# Changing a nanobody against a Halobacteriovorax peptidase domain protein

Target sequence: MNIQNNEIDLGMAKKLLSSKGEFEINILSNSMSPLFKKGDRLKIIEVKEDLKRYDIIVFLRDGKFVVHYIWRINGVSKKSFITRSLENPHEDELPVQKSEVLGILKDVQLSMSKKIYLSLRYGI

Starting nanobody (VHH) sequence: QVQLQESGGGLVQAGGSLRLSCAASGSITSNNTAGWYRQAPGKQREFVAISYLNARFYAGSVKGRFTISRDNAKNTVYLQMNSLEPEDTAVYYCNVNIGGVQYWGQGTQVTVSA

The two are predicted to dock like this:
Amino acid sequence: MNIQNNEIDLGMAKKLLSSKGEFEINILSNSMSPLFKKGDRLKIIEVKEDLKRYDIIVFLRDGKFVVHYIWRINGVSKKSFITRSLENPHEDELPVQKSEVLGILKDVQLSMSKKIYLSLRYGI
Amino acid sequence: QVQLQESGGGLVQAGGSLRLSCAASGSITSNNTAGWYRQAPGKQREFVAISYLNARFYAGSVKGRFTISRDNAKNTVYLQMNSLEPEDTAVYYCNVNIGGVQYWGQGTQVTVSA
Repeated sequence: MNIQNNEIDLGMAKKLLSSKGEFEINILSNSMSPLFKKGDRLKIIEVKEDLKRYDIIVFLRDGKFVVHYIWRINGVSKKSFITRSLENPHEDELPVQKSEVLGILKDVQLSMSKKIYLSLRYGI
Repeated sequence: QVQLQESGGGLVQAGGSLRLSCAASGSITSNNTAGWYRQAPGKQREFVAISYLNARFYAGSVKGRFTISRDNAKNTVYLQMNSLEPEDTAVYYCNVNIGGVQYWGQGTQVTVSA
């Protein structure tokens, strides 16, 4: 796959997001069901603050935008993010680099009760 | 080197619908950003809708009324425009980004009468 072509197109999407403040996107999978499902329209905004555990990020992976939550953060100056979906009992296999992140969900987040459940179930 | 040709424009009354098509002379994939822009007389060209991978981006003025879609097997990008308003009157241009190079069509006129 040509990573440079993907980065160029992602760069354009990031610039549009930055200049407009937020866009709506269509959700194409059920990996975060029941929080949201295929066919939902969600608003995304640019990342303006440091990303933290449980933030739901939109990132590029294998030619798709994936919408999962951050489970763990690795590194200090060049951070990478270990993500999870709600449907899969395992962490996503590959860390997400910040350069792969398009944005963060504006008005959708994991509830406090859900965060507690996930921490008890998967160990933090 | 890619050539784009828009079609489907025309005259329609407010509240009506049109479907624009953009045929590309070369192969395009979901990895190539494709979209629609428009330019009304005396105004700057403005963003309407963009499709990139599984994401679709819409200008606020067309949200909920316009839908971008694409058929990569036919190298064609579509814009379904519903609930048209006189303010939607413009020349609509197709755009595809391939390898960092922007390609534009010649445009198709959409005129919405009150």

The target is a peptidase S24/S26A/S26B/S26C domain-containing protein from Halobacteriovorax marinus. The site spans a helix-and-loop stretch from N5 to L17, a strand from E22 to N26, and a patch around F65. Numbering is sequential along each chain and follows no antibody scheme.

All structures and effects described here are computed, not measured. Each mutant is made from, and compared with, the best design so far, called the parent.

## Mutant 1

Q: Binder N32 (CDR1) grazes target D9, F57 (CDR2) rests against A13, F23 and L102, and G100 (CDR3) grazes I8. How is predicted binding affected by N32D/F57R/G100D?

A: Very negatively, and no reliable complex emerges. Burying arginine among hydrophobic residues could be costly, as could adding acids near target D9, but the three effects cannot be separated.

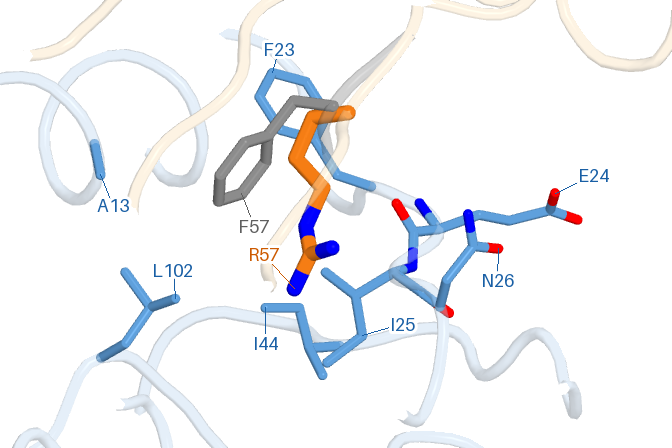
F57R overlaid on the parent's pose, with the old side chain gray, the new one orange, and target residues including A13, F23 and L102 blue. Dashes in these pictures mark polar contacts in a single prediction; some don't hold up in repeat predictions, and the text doesn't count them.

## Mutant 2

Q: Binder A55 in CDR2 sets its methyl group against target F65. Is A55F a predicted upgrade?

A: No, a large downgrade, with no dependable placement of the nanobody. The space beside F65 probably cannot hold a second ring.

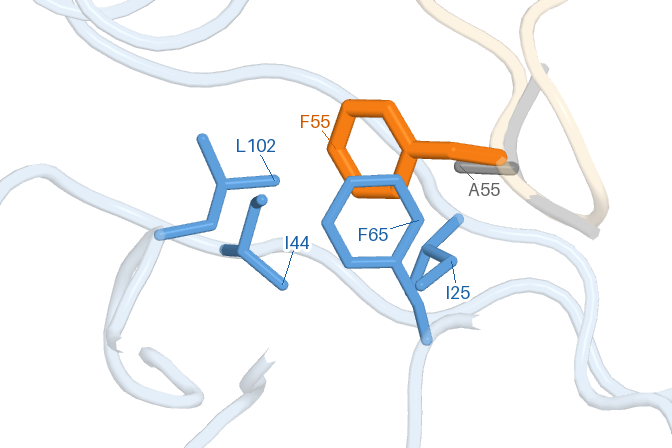
A55F with target I25, I44, F65 and L102.

## Mutant 3

Q: Binder N31 (CDR1) hydrogen-bonds to target N6. In CDR2, I50 contacts L16, and F57 contacts A13, F23 and L102. What verdict would you give N31S/I50G/F57Y for predicted binding?

A: Strongly unfavourable, and the docking becomes uncertain. Serine may not reach N6, glycine offers L16 no side chain, and tyrosine brings a hydroxyl into greasy surroundings. Any of these could contribute.

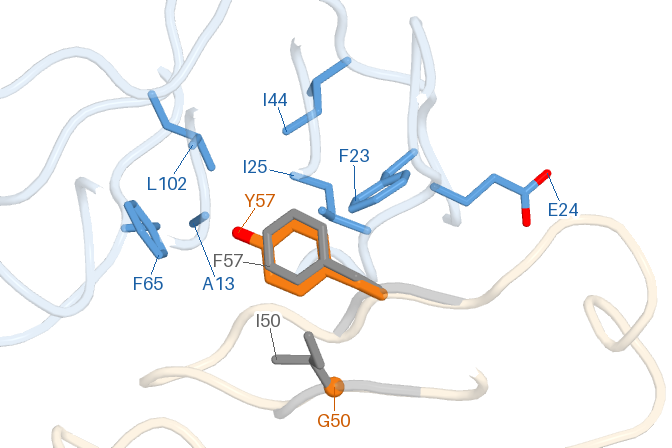
F57Y and I50G overlaid on the parent's pose, with target A13, F23, I25 and L102.

## Mutant 4

Q: Binder T33 in CDR1 makes a hydrogen bond, involving backbone, with target D9. What would you expect T33R to do to binding strength, if anything?

A: Probably weaken it greatly, as no convincing pose is found. A salt bridge to D9 looks tempting, but a long, charged side chain may sit poorly beside the target's hydrophobic M12.

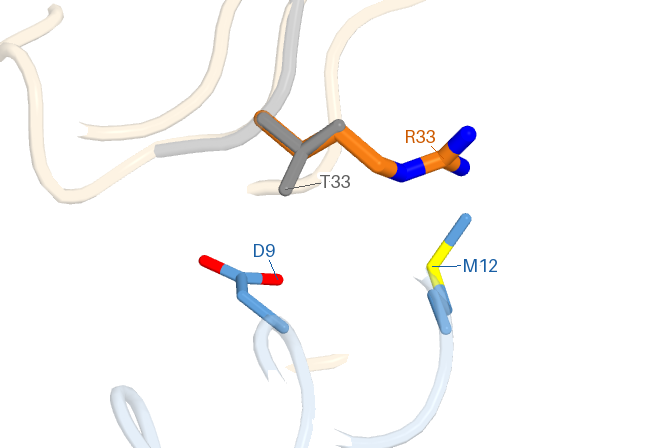
T33R overlaid on the parent's pose, with target D9 and M12.

## Mutant 5

Q: In binder CDR2, L53 lies against target G63, K64 and F65, A55 meets F65, and R56 brushes E24, I25 and N26. Does L53G/A55G/R56K reduce predicted binding?

A: Yes, sharply, leaving the binding mode unresolved. Two nearby glycines may loosen the loop while removing contact surface, though no single change can be blamed.

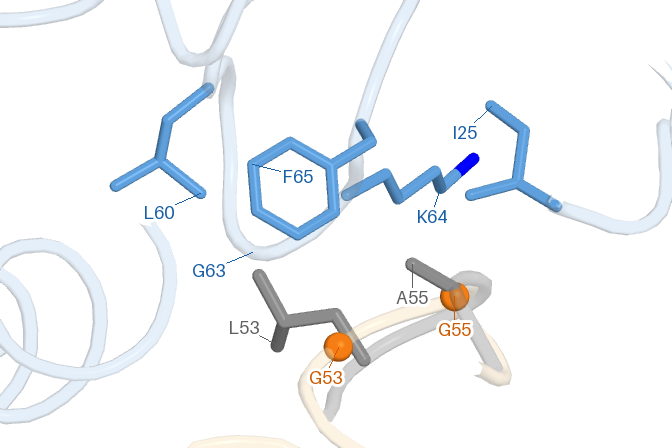
L53G and A55G overlaid on the parent's pose, with target I25, G63, K64 and F65.

## Mutant 6

Q: Binder A55 still rests on target F65. Can A55H out-bind the parent in the prediction?

A: No, it falls far short and has no reliable pose. Histidine differs from phenylalanine in polarity but fares similarly, which suggests that size is the problem.

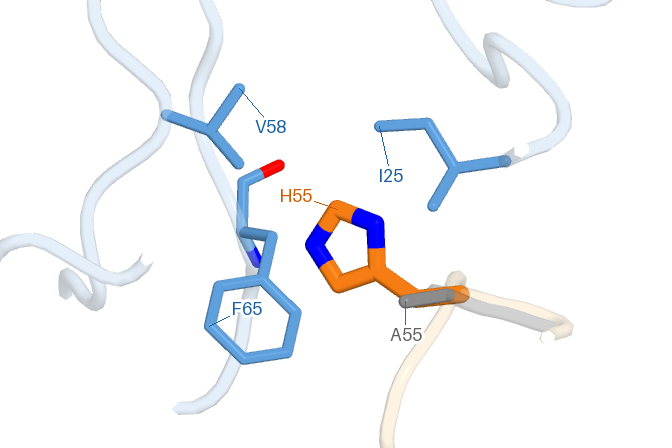
A55H overlaid on the parent's pose, with target I25, V58 and F65.

## Mutant 7

Q: Binder A55 touches target F65 through its lone methyl group. How is predicted binding affected by A55G?

A: Positively, so this becomes the parent. G55 only skims target F23, E24, I25 and F65, but binder Y58 gains a backbone-to-backbone hydrogen bond with E22. In this setting, glycine may let CDR2 settle along the target strand. The loss in mutant 5 therefore seems to involve its other changes.

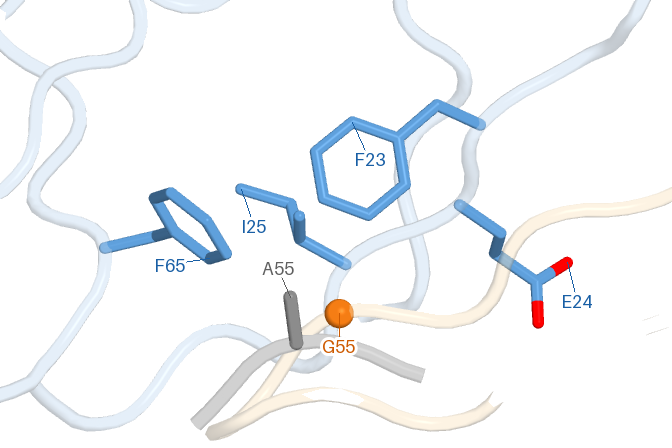
A55G with target F23, E24, I25 and F65.

## Mutant 8

Q: Binder T33 hydrogen-bonds to target D9, I50 contacts L16, and L53 lies against G63, K64 and F65. Is T33K/I50R/L53I a predicted upgrade?

A: No, a steep downgrade, with no trustworthy complex. Two long cations facing the hydrophobic side of the target helix are a plausible cause, although the reshaped side chain at 53 may also matter.

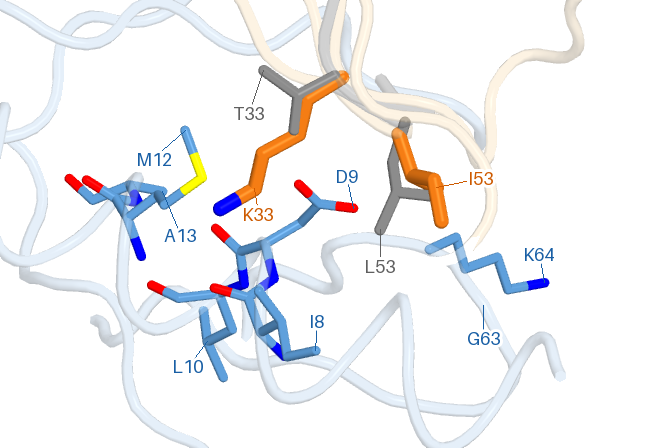
L53I and T33K overlaid on the parent's pose, with target D9, M12, G63 and K64.

## Mutant 9

Q: Binder N97 in CDR3 hydrogen-bonds to target D9. What verdict would you give N97Y for predicted binding?

A: Unfavourable; modelled binding goes down. Y97 loses that bond and only grazes target N5, while binder Y58 gains contact with E24. The short amide probably reaches D9 in a way the bulky ring cannot.

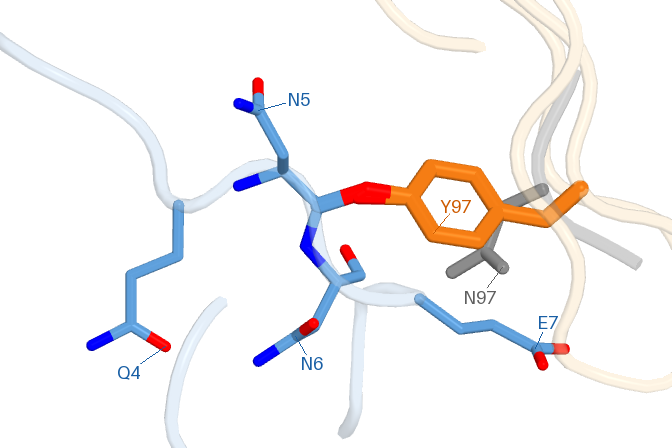
N97Y, with the parent overlaid on the new pose, beside target Q4, N5, N6 and E7.

## Mutant 10

Q: In binder CDR2, Y52 hydrogen-bonds to the target N6 backbone and contacts D9 and F65. N54 bonds to the backbones of N26 and F65 and touches L28 and F65, while R56 pairs backbones with E24. What would you expect Y52A/N54A/R56K to do to binding strength?

A: Probably weaken it severely, and no clear pose survives. The alanines remove both packing surface and side-chain hydrogen bonds, a likely cost that cannot be assigned to one position.

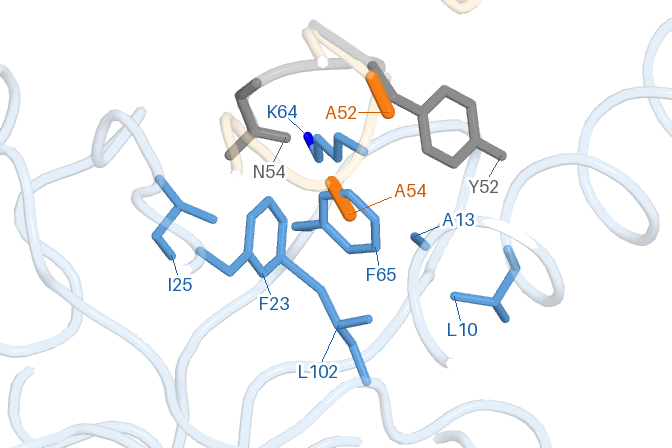
N54A and Y52A overlaid on the parent's pose, with target L10, I25, K64 and F65.

## Mutant 11

Q: Binder Y52 reaches the target N6 backbone and leans on D9 and F65. Does Y52H reduce predicted binding?

A: Yes, greatly, and the nanobody's placement becomes doubtful. Histidine may be too short to keep the N6 bond and too polar to compensate with hydrophobic contact.

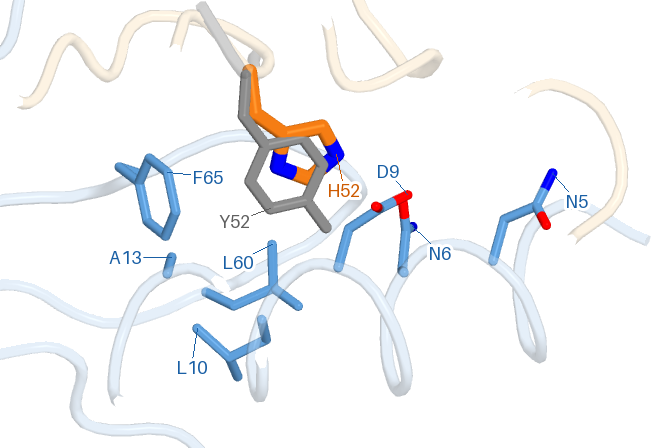
Y52H overlaid on the parent's pose, with target N6, D9, L10 and F65.

## Mutant 12

Q: Binder R56 shares a backbone-to-backbone hydrogen bond with target E24. Can R56T out-bind the parent in the prediction?

A: No, it falls far short, without a credible complex. Threonine could make the same backbone bond, so that contact does not explain the loss. Arginine's charge may help near the acidic E24.

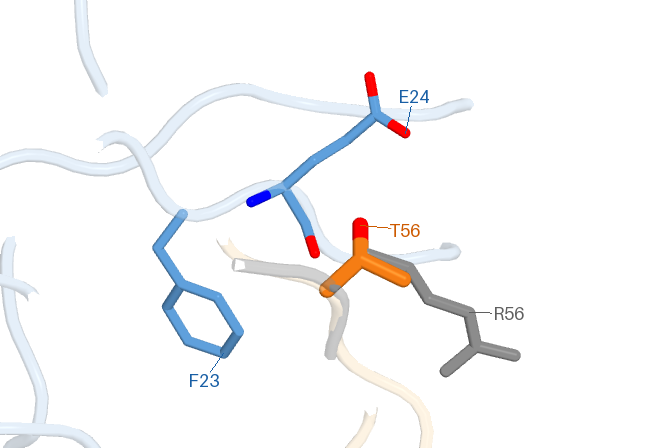
R56T overlaid on the parent's pose, with target F23 and E24.

## Mutant 13

Q: Binder T33 hydrogen-bonds to target D9, Y52 bonds to N6 and contacts D9 and F65, and L53 covers G63, K64 and F65. How is predicted binding affected by T33F/Y52V/L53A?

A: Positively, and this is the new parent. The pose shifts: F33 lies across target D9, M12 and A13, V52 meets I8 and F65, and A53 skims I8 and G63. Binder N31 and N32 gain bonds to the backbones of N6 and N5, and N31 also contacts I8. Binder N54 loses its bonds to N26, and R56 its bond to E24.

The smaller CDR2 side chains may make room for a ring to cover the helix, but the credit belongs to the three changes together.

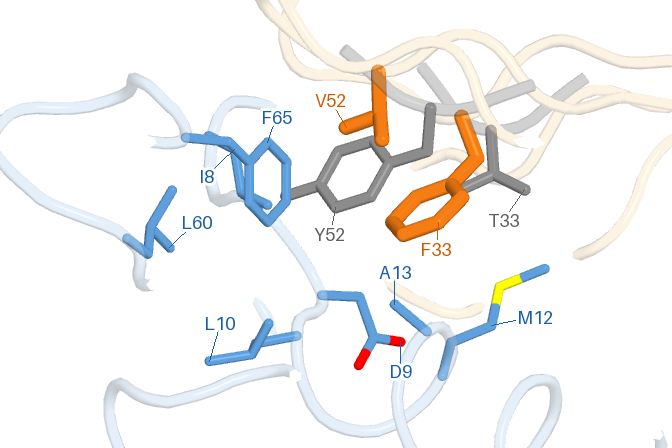
Y52V and T33F with target I8, D9, M12, A13 and F65.

## Mutant 14

Q: Binder G55 now has only slight contact with target F65. Is G55A a predicted upgrade?

A: Yes, an upgrade, and it is carried forward. The pose shifts again, with A55 and A53 both resting on target F65. Binder F33 extends to L16, and N54 regains its backbone pairing with N26. Binder N32 loses its N5 bond, and framework F47 leaves L16 and K20.

This reverses mutant 7. With its neighbours trimmed, position 55 apparently has room for a useful methyl group, so the preferred residue depends on context.

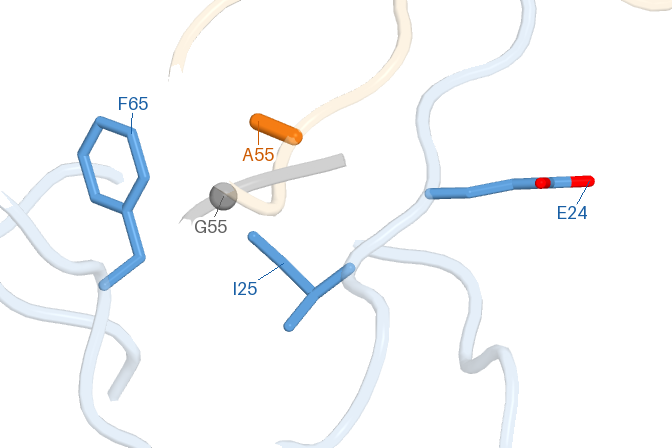
G55A with target E24, I25 and F65.

## Mutant 15

Q: Binder F57 sits against target A13, L16 and F23. What verdict would you give F57I for predicted binding?

A: Unfavourable; modelled binding drops. I57 keeps target F23 but trades A13 and L16 for K20 and E22. Binder F47 and A55 pick up K20 and F23 respectively, while Y58 loses its bond to E22 and framework K63 loses contact with that residue. Isoleucine seems too small to bridge helix and strand as the ring does.

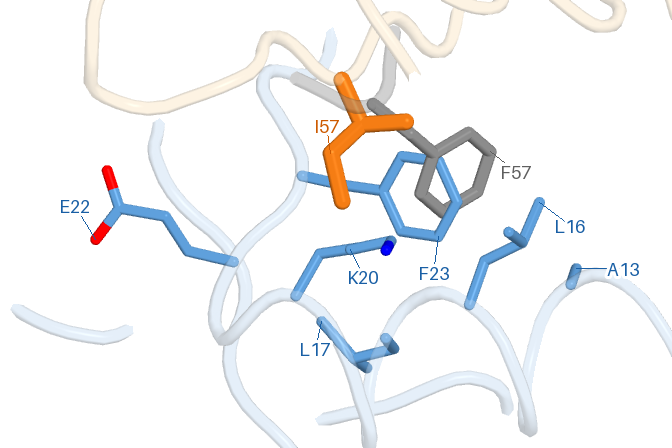
F57I with target A13, L16, K20, E22 and F23.

## Mutant 16

Q: Binder Y58 in CDR2 pairs backbones with target E22 and lies against E24. What would you expect Y58H to do to binding strength?

A: Probably weaken it a great deal. H58 keeps the E22 bond but loses the E24 contact. Binder R56 forms a salt bridge with E24, yet also presses against the like-charged target R41. Lost packing and repulsion may together outweigh the new bridge.

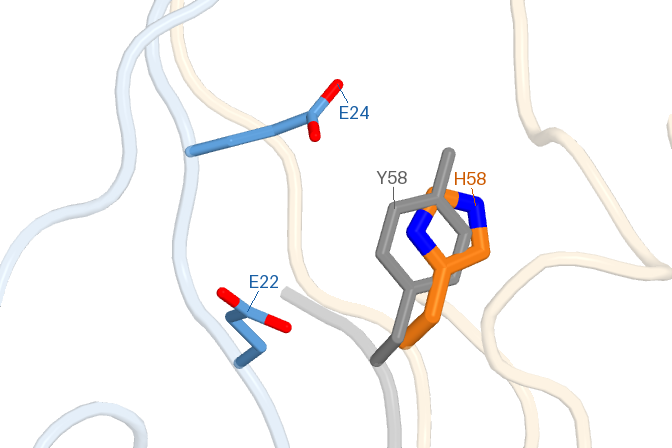
Y58H with target E22 and E24.

## The resulting design

The best design overall is mutant 14, which differs from the start by T33F/Y52V/L53A, with position 55 back to alanine. Its predicted binding is far better than the start's, and its interface is modelled with confidence.

Final sequence: QVQLQESGGGLVQAGGSLRLSCAASGSITSNNFAGWYRQAPGKQREFVAISVANARFYAGSVKGRFTISRDNAKNTVYLQMNSLEPEDTAVYYCNVNIGGVQYWGQGTQVTVSA

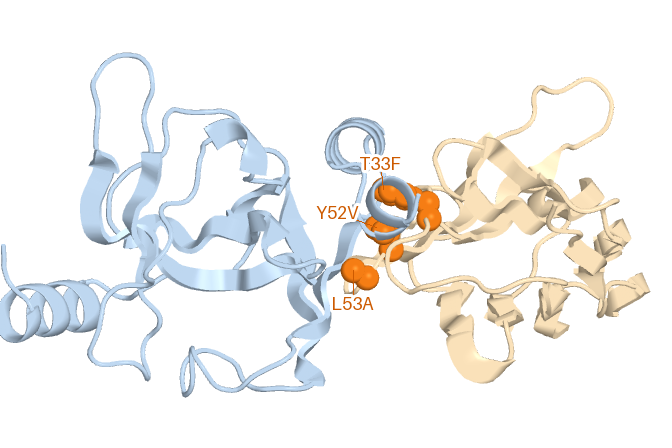
The whole final complex, with the target pale blue, the binder pale orange, and side chains that differ from the start as orange spheres.

## What this target wants

The predictions favor hydrophobic cover for the target helix. Binder F33 spans I8, D9, M12, A13 and L16, I50 meets L16, and F57 links A13 and L16 to F23. Beside them, N31 hydrogen-bonds to the N6 backbone.

They also favor a CDR2 that follows the target strand, with binder N54, R56 and Y58 pairing backbones with N26, E24 and E22. Side chains matter here too: asparagine at 54 reaches the F65 backbone, while arginine at 56 and tyrosine at 58 both lie against E24. Alongside F33, small nonpolar residues suit the rest of the loop, with V52 against target I8 and A53 and A55 against F65.

In the settings tried, the predictions disfavor rings at binder position 55, long cations at 33, histidine at 52 or 58, threonine at 56, isoleucine at 57 and tyrosine at 97. Choose between glycine and alanine at 55 together with the neighbouring residues, since each is favored in a different setting.